Engineer: This site on TonB, an energy transducer from Burkholderiales, sets a helix beside a strand and mixes greasy side chains with charged ones. How does a nanobody cover the former while accommodating the latter?

The target is: MTEGQVQYVRQPTPAFPSISRRLGESGKVVVGIYFSADGFAKRVVLQQSSGFDRLDKAALDAAITAQVTPIRRPGANAETMYLLAAPFNFVLN

The starting nanobody is: QVQLQESGGGLVQAGGSLRLSCAASGNIDDFDGMGWYRQAPGKEREFVAAISWSGLTRYADSVKGRFTISRDNAKNTVYLQMNSLKPEDTAVYYCASFLDDYWGQGTQVTVSS

In silico complex, binder last:
């Protein structure tokens, strides 16, 4: 279920693992972040792997700290969760 | 299979402190994050605090500055230090994982005025 417009109050920023830099690992991770209506992340799932476990774990770890503005939808209850697909690009410079 | 066990709840006077523990046992993923939630009578369950595997933390505004979440990965245990407790903090406190939908059974915290 897609959400309307949401804004990050706290956008997750994963650390690029140092071992991954040394090994030349890079890529895109997509994490599905389930938010409750109060805007706090409640569950995280890996939607798209980068192909490298370290990068995937870094993205999942950072996603736990995500917070968005409270979500106002008619018909929602306390158990309603809103899924946001959050991409994380790990780029070697 | 993961089991989560909360402990440390009880009755305390306003202004007091309690420390909750959430011990995880079983086949726990070593990169999982953990959170604390609470539910007061007649209210919906609400977020309190979360800690990532690497130690990043998030707090609800209502507890920021009073509560501290921490973890001991060697013991698979997450702690919630609750200081300057208010009657409004009275609730059943639950811990939960972020990668899987595992929840503890809850521990009661009662703060008297």
């Amino acid at each position: 279920m897609t959400e309307g417009q949401v804004q990050y109050v706290r956008q997750p920023t994963p650390a690029f693992p140092s071992i991954s830099r040394r090994l030349g690992e890079s890529g895109k991770v997509v994490v599905g972040i389930y938010f409750s209506a109060d805007g706090f992340a409640k569950r995280v799932v890996l939607q798209q792997s980068s192909g490298f476990d370290r990068l995937d774990k870094a993205a999942l770890d950072a996603a736990i700290t995500a917070q968005v503005t409270p979500i106002r939808r008619p018909g929602a209850n306390a158990e309603t969760m809103y899924l946001l697909a959050a991409p994380f690009n790990f780029v070697l410079n | 299979q993961v089991q989560l066990q909360e402990s440390g709840g009880g009755l305390v006077q306003a202004g007091g402190s309690l420390r909750l523990s959430c011990a995880a046992s079983g086949n726990i993923d070593d990169f999982d994050g953990m959170g604390w939630y609470r539910q007061a009578p007649g209210k919906e369950r609400e977020f309190v605090a979360a800690i990532s595997w690497s130690g990043l933390t998030r707090y609800a505004d209502s507890v920021k500055g009073r509560f501290t979440i921490s973890r001991d990965n060697a013991k698979n245990t997450v702690y919630l230090q609750m200081n300057s407790l208010k009657p409004e903090d009275t609730a059943v406190y639950y811990c939960a994982s972020f990668l899987d939908d595992y929840w503890g059974q809850g521990t009661q915290v009662t703060v008297s005025s």

Analyst: All the structures and binding effects here come from computation, not measurement. Numbering runs sequentially along each chain, with no antibody scheme. Each step mutates the binder and is compared with the running best.

Engineer: What does Asp101Gln do in CDR3?

Analyst: The modelled interface improves, making this the running best. Asp101 only grazes the target's Arg43, whereas Gln101 rests against it. The longer, neutral side chain may fit the strand better, although binder Trp103 loses contact with target Lys42.

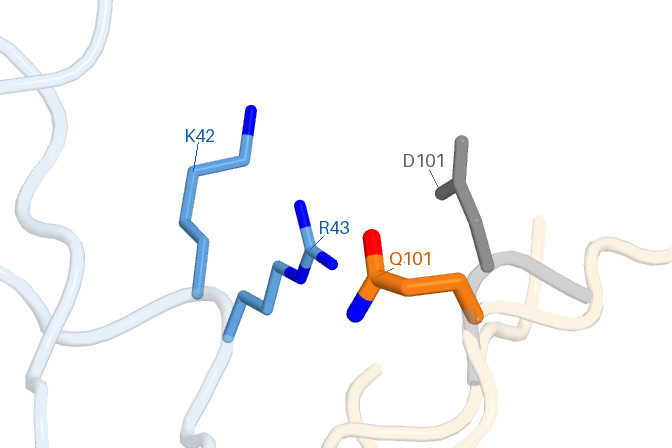
Asp101Gln beside target Lys42 and Arg43, with the old side chain gray, the new one orange and target residues blue. In every panel, a dashed line is a polar contact in that particular model; some don't hold up in repeat predictions, and the text doesn't count them.

Engineer: And Ser52Lys/Trp53Val/Arg58Asn in CDR2?

Analyst: It scores far below the running best, with no reliable pose. Previously, Ser52 and the Trp53 backbone hydrogen-bond to Asp61 on the target helix, and Arg58 to target Gln67. Lysine may be too long for its place, but the three effects cannot be separated.

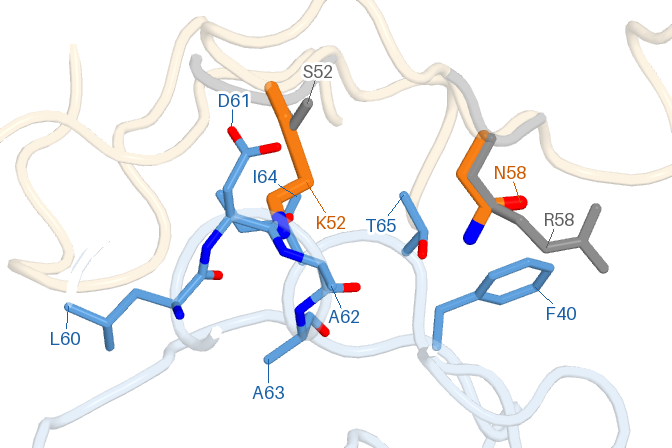
Arg58Asn and Ser52Lys laid onto the earlier pose, near target Phe40, Asp61, Ile64 and Thr65.

Engineer: How about Leu56Met/Arg58Gln, in the same loop?

Analyst: This pair is predicted to stabilize the complex and is carried forward. Arg58 sits near the target's Arg10, positive against positive. Gln58 removes that pairing, keeps the contacts with target Phe40 and Gln67, and hydrogen-bonds to the Thr65 backbone. Met56 lies on target Asp61 and Ala62, where leucine touched Thr65. Relief of repulsion is plausible, though either mutation could contribute.

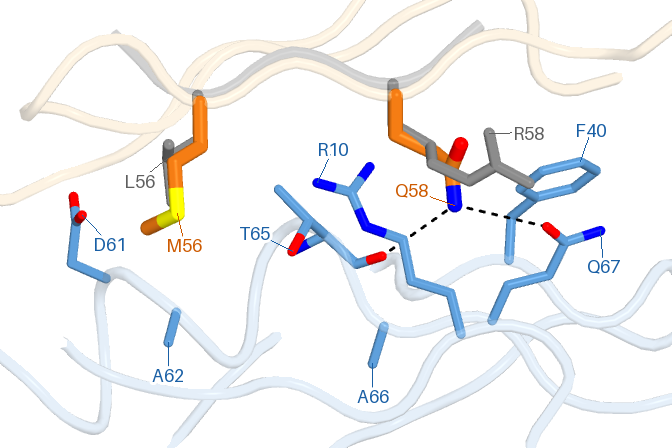
Arg58Gln and Leu56Met with target Arg10, Phe40, Ala62, Thr65 and Gln67.

Engineer: What happens with Phe31Leu/Met56Leu/Phe98Leu, across all three CDRs?

Analyst: The modelled interface deteriorates sharply, and no trustworthy pose emerges. In the running best, Phe31 leans on target Lys57, Met56 on Asp61 and Ala62, and Phe98 on Ala41, Lys42 and Ile64. Shrinking both aromatics together may leave too little surface covered.

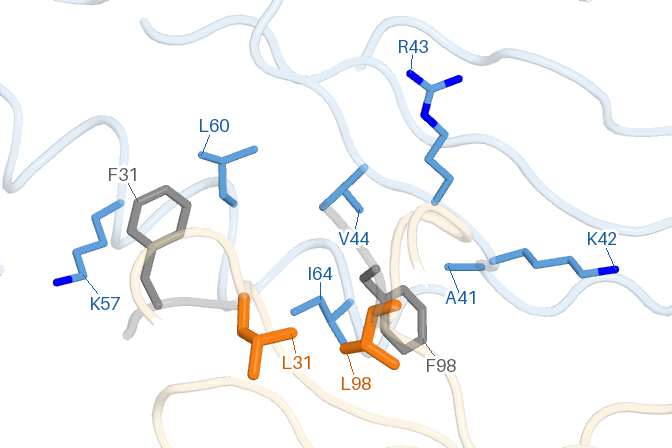
Phe98Leu and Phe31Leu laid onto the earlier pose, near target Lys42, Lys57, Leu60 and Ile64.

Engineer: What about Gln58Asn/Phe98Leu/Leu99Tyr?

Analyst: It scores above the running best and replaces it. In CDR3, Leu99 touches only target Val44, while Tyr99 also reaches Val45 and Leu60, spanning strand and helix. Leu98 keeps phenylalanine's contacts, including the backbone-to-backbone hydrogen bond with Val44, so leucine is acceptable here. Asn58 still bonds to target Gln67 and now touches Arg10, but gives up the Thr65 backbone bond. Binder Ser52 also loses its bond to Asp61. Tyrosine's wider coverage may explain the gain, but it is not isolated.

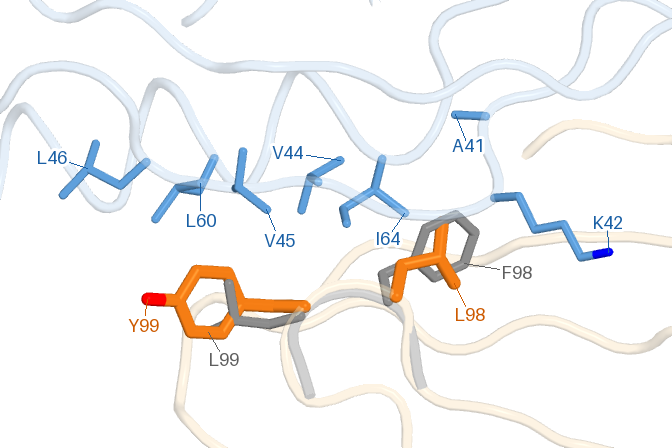
Phe98Leu and Leu99Tyr with target Ala41, Val44, Val45, Leu60 and Ile64.

Engineer: How does Ser54Lys/Asn58Leu/Leu98Ile fare?

Analyst: It is predicted to destabilize the complex severely, leaving no dependable pose. The mutations remove the CDR2 hydroxyl that bonds to target Asp61 and the amide that bonds to Gln67, and put a branch next to the backbone that pairs with Val44. Any of these could hurt.

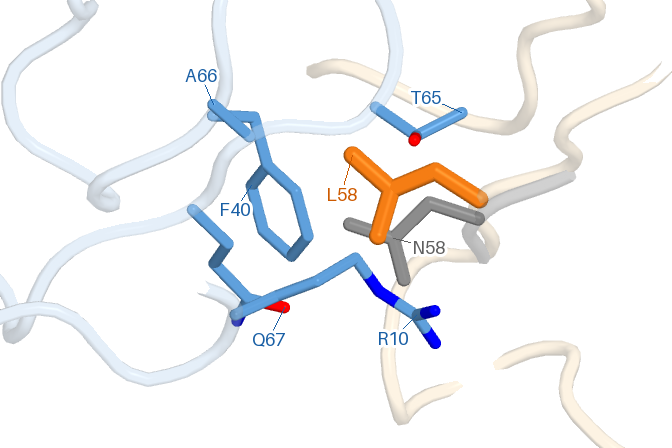
Asn58Leu laid onto the earlier pose, near target Arg10, Phe40, Thr65 and Gln67.

Engineer: And Ser52Asp alone?

Analyst: That scores far below the running best, with no credible pose. Ser52 nestles against target Asp61 and Ile64. Aspartate would put a negative charge beside another carboxylate and a hydrophobic side chain, a likely mismatch on both sides.

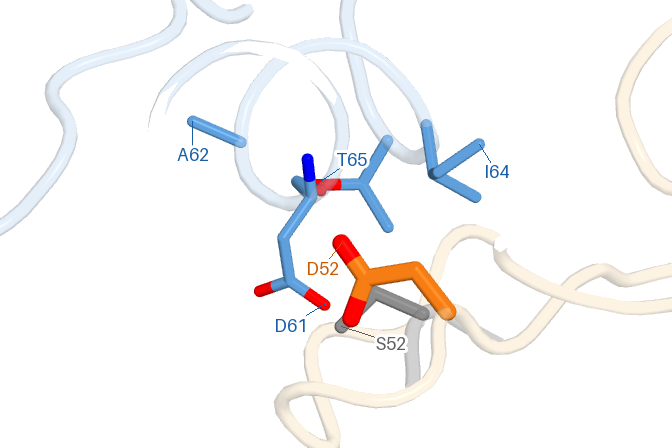
Ser52Asp laid onto the earlier pose, near target Asp61, Ile64 and Thr65.

Engineer: What does Leu98Met do?

Analyst: The modelled interface is essentially unchanged, so leucine stays. Met98 covers the same target residues, Ala41, Lys42 and Ile64, and keeps the backbone bond to Val44. A flexible hydrophobic chain apparently fills this space about as well.

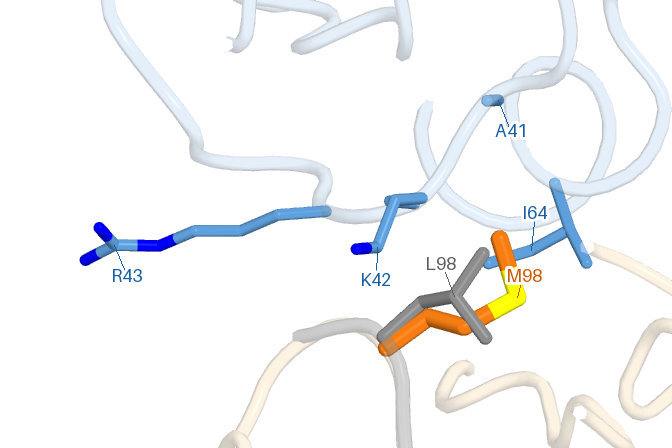
Leu98Met with target Ala41, Lys42, Arg43 and Ile64.

Engineer: How about Asp30Glu/Leu98Gly?

Analyst: The modelled interface deteriorates badly, and the pose becomes uncertain. Asp30 in CDR1 forms a salt bridge with target Lys57, and glutamate retains the charge. Glycine, however, removes the side chain between the target's strand and helix and loosens the backbone. It is the likelier cause, though not tested alone.

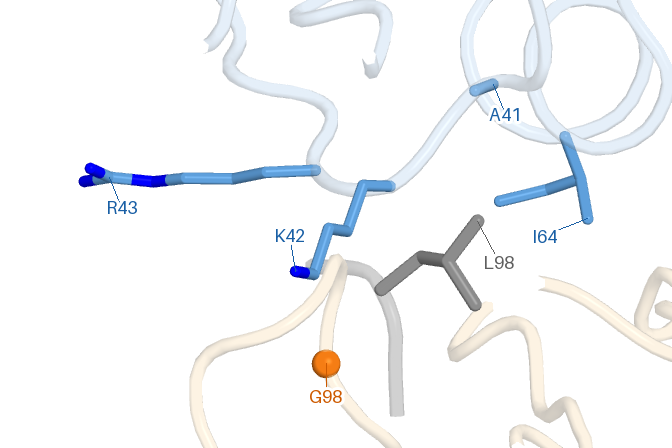
Leu98Gly laid onto the earlier pose, near target Ala41, Lys42 and Ile64.

Engineer: And Asn58Leu/Leu98Tyr?

Analyst: A large destabilization is predicted, with no reliable placement. Leu58 cannot make asparagine's bond to target Gln67. Phenylalanine fit at binder position 98, so a ring alone is an unlikely problem, but tyrosine's hydroxyl might be unwelcome near target Ala41 and Ile64.

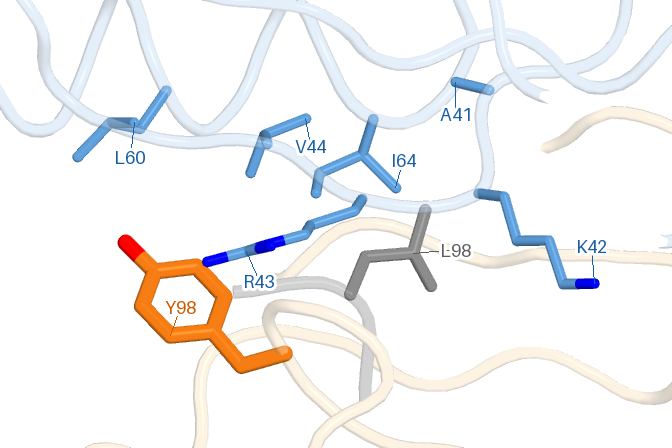
Leu98Tyr laid onto the earlier pose, near target Ala41, Val44, Leu60 and Ile64.

Engineer: What comes of Ser52Lys/Tyr59Ile in CDR2?

Analyst: It scores well below the running best and yields no convincing pose. Tyr59 merely brushes target Phe40, while Ser52 sits close against Asp61 and Ile64. Lysine complements the aspartate's charge but may lack room. Losing Tyr59 could also disturb the binder itself.

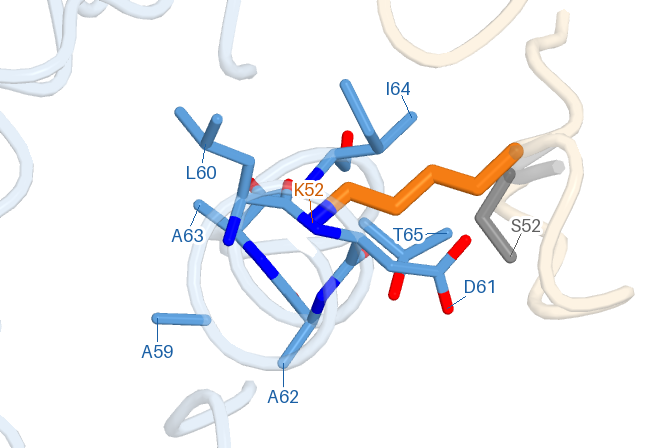
Ser52Lys laid onto the earlier pose, near target Leu60, Asp61, Ile64 and Thr65.

Engineer: What about Ile51Gly/Ser52Gly?

Analyst: The modelled interface deteriorates markedly. Gly52 keeps only a faint touch on target Asp61 and Ile64, where serine made real contact. Position 51 hardly meets the target either way, so isoleucine may instead support CDR2. Adjacent glycines could slacken the loop, and new hydrogen bonds to the target backbone at Ala41 and Thr65 do not compensate.

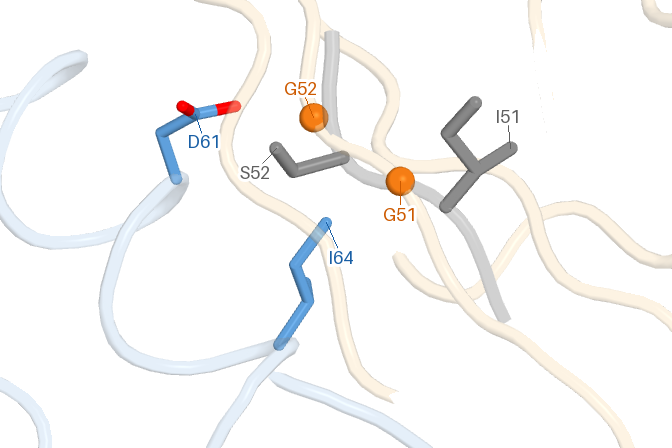
Ser52Gly and Ile51Gly with target Asp61 and Ile64.

Engineer: How does Met56Glu compare?

Analyst: It scores level with the running best, and methionine remains. The CDR2 side chain trades contact with target Ala62 for a salt bridge to Arg10. The cost of stripping water from both charges may cancel the attraction.

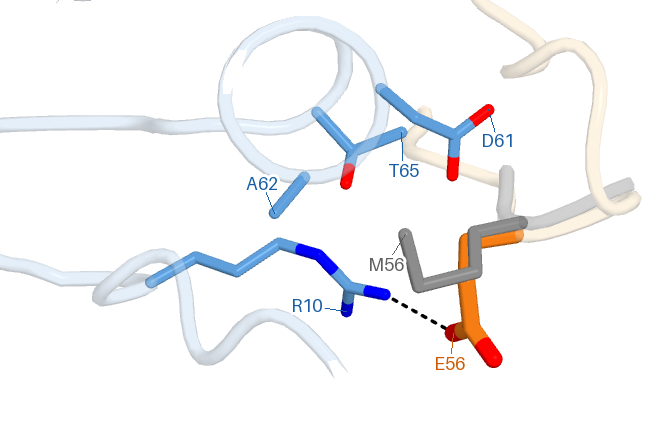
Met56Glu with target Arg10, Asp61, Ala62 and Thr65.

Engineer: And Asp30Trp in CDR1?

Analyst: The predicted stability hardly moves, so it is not adopted. The salt bridge to target Lys57 disappears, and tryptophan finds no lasting partner. Binder Ser52 regains its bond to Asp61, while Phe31 slips off target Leu60. The bridge seems dispensable.

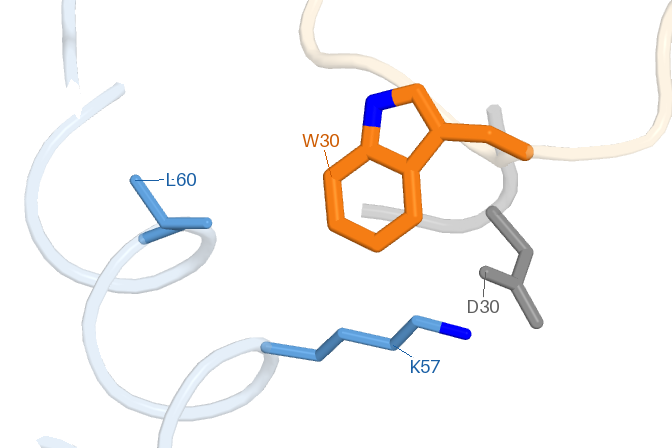
Asp30Trp with target Lys57 and Leu60.

Engineer: What does Asp30Tyr/Ser54Glu/Leu98Val do?

Analyst: This combination is predicted to destabilize the complex greatly. Tyr30 loses target Lys57, as tryptophan did without penalty. Glu54 keeps the backbone bond to target Asp61 but loses serine's side-chain bond and brings a like charge. Val98 still pairs with target Val44 and touches Ile64, but shifts from Ala41 and Lys42 toward Arg43. Those two mutations are the stronger suspects.

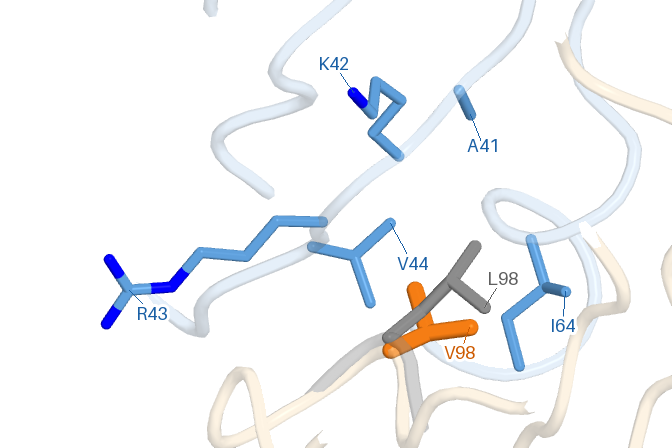
Leu98Val with target Ala41, Lys42, Arg43, Val44 and Ile64.

Engineer: How about reversing the charge with Asp30Arg?

Analyst: It scores about even with the running best, which stands. Arg30 drops the bridge to target Lys57 and makes no steady contact. It can probably turn toward solvent and so avoid repulsion.

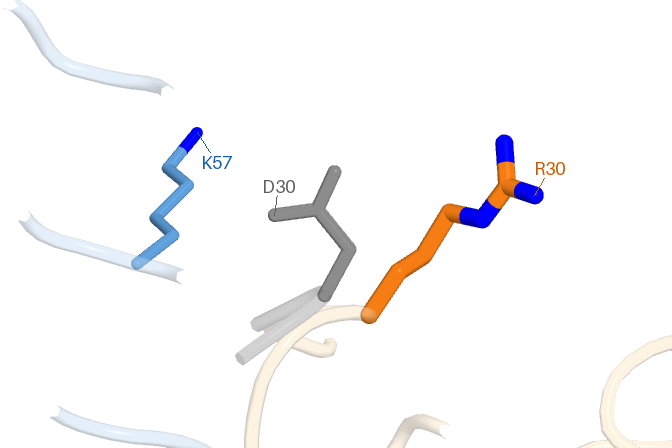
Asp30Arg with target Lys57.

Engineer: And Ser52Gly/Trp53Met/Tyr99Trp?

Analyst: The modelled interface deteriorates substantially. Gly52 again nearly lets go of target Asp61 and Ile64, while Met53 preserves the backbone bond to Asp61. Trp99 keeps target Val44 and Leu60 but exchanges Val45 for Lys57, and binder Asp30 and Phe31 lose contacts on that helix. The larger ring may displace CDR1, though the glycine could equally be responsible.

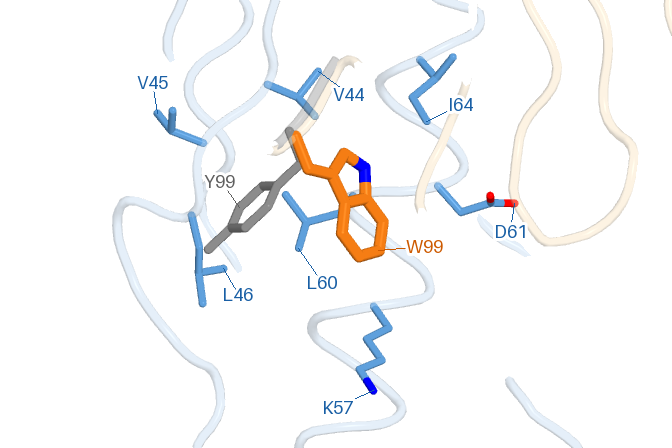
Tyr99Trp with target Val44, Val45, Lys57 and Leu60.

Engineer: What happens with Ser54Arg/Tyr59Trp/Tyr99Met?

Analyst: It falls far below the running best, without a trustworthy pose. Arginine replaces the compact hydroxyl bonded to target Asp61, tryptophan adds bulk near Phe40, and methionine removes the ring over Val44, Val45 and Leu60. Their shares are unknown.

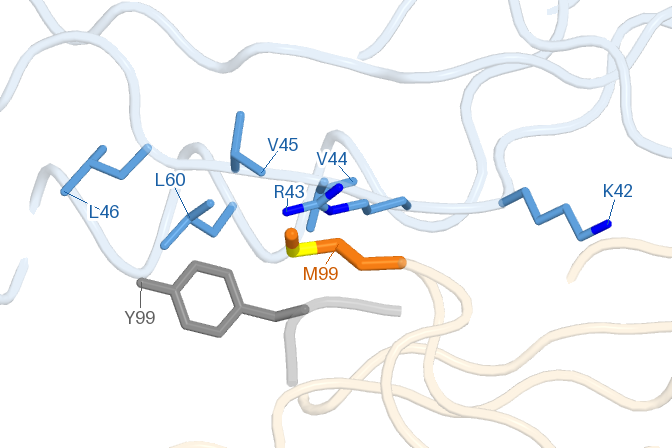
Tyr99Met laid onto the earlier pose, near target Val44, Val45 and Leu60.

Engineer: And Ala50Gly/Thr57Phe/Tyr99Arg?

Analyst: Strong destabilization is predicted, and no pose is dependable. Ala50 and Thr57 in CDR2 only skim the target around Thr65, so their contacts explain little. Arg99 would bring charge onto the target's hydrophobic Val44, Val45 and Leu60, a plausible but unisolated cause.

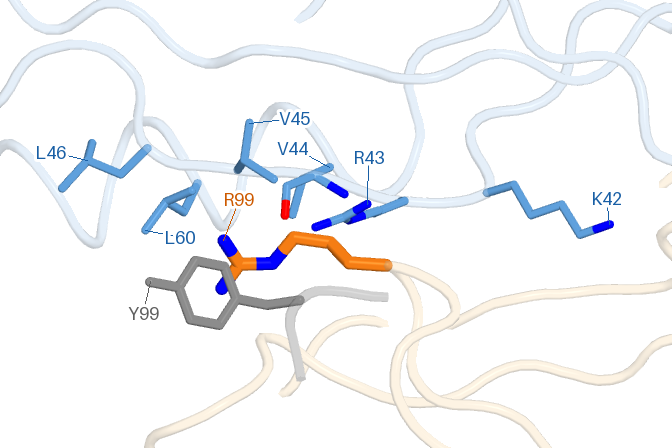
Tyr99Arg laid onto the earlier pose, near target Arg43, Val44, Val45 and Leu60.

Engineer: Which design comes out best overall?

Analyst: The one carrying Leu56Met/Arg58Asn/Phe98Leu/Leu99Tyr/Asp101Gln. It scores far above the start, and its predicted interface is confident.

Its sequence is: QVQLQESGGGLVQAGGSLRLSCAASGNIDDFDGMGWYRQAPGKEREFVAAISWSGMTNYADSVKGRFTISRDNAKNTVYLQMNSLKPEDTAVYYCASLYDQYWGQGTQVTVSS

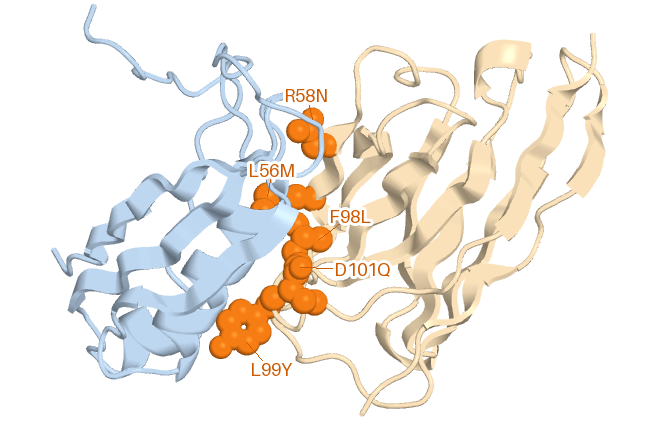
The whole final complex, with the target pale blue, the binder pale orange and side chains that differ from the start as orange spheres.

Engineer: So what does this target want from a binder?

Analyst: The predictions favor a CDR3 that pairs with the target strand at Val44 and covers the hydrophobic surface toward the helix. Binder position 98 suits leucine, methionine or, in earlier designs, phenylalanine. Tyr99 spans target Val44, Val45 and Leu60, and glutamine beats aspartate at 101, beside target Arg43.

In CDR2, they favor small serines at 52 and 54 against target Asp61, and a neutral amide at 58 that bonds to Gln67 without opposing Arg10. Around this core, binder Phe31 covers target Lys57 and Leu60, while framework Phe47 meets Phe40, and Tyr37 and Trp103 meet Lys42. Binder positions 30 and 56 are permissive, and salt bridges there bring no clear predicted gain.

The clearest thing to avoid is aspartate at binder position 52. Glycine or lysine there, long charged residues at 54, leucine at 58, and glycine, valine, isoleucine or tyrosine at 98 also look unfavorable, as does trading Tyr99 for tryptophan, methionine or arginine, but each appears only alongside other mutations.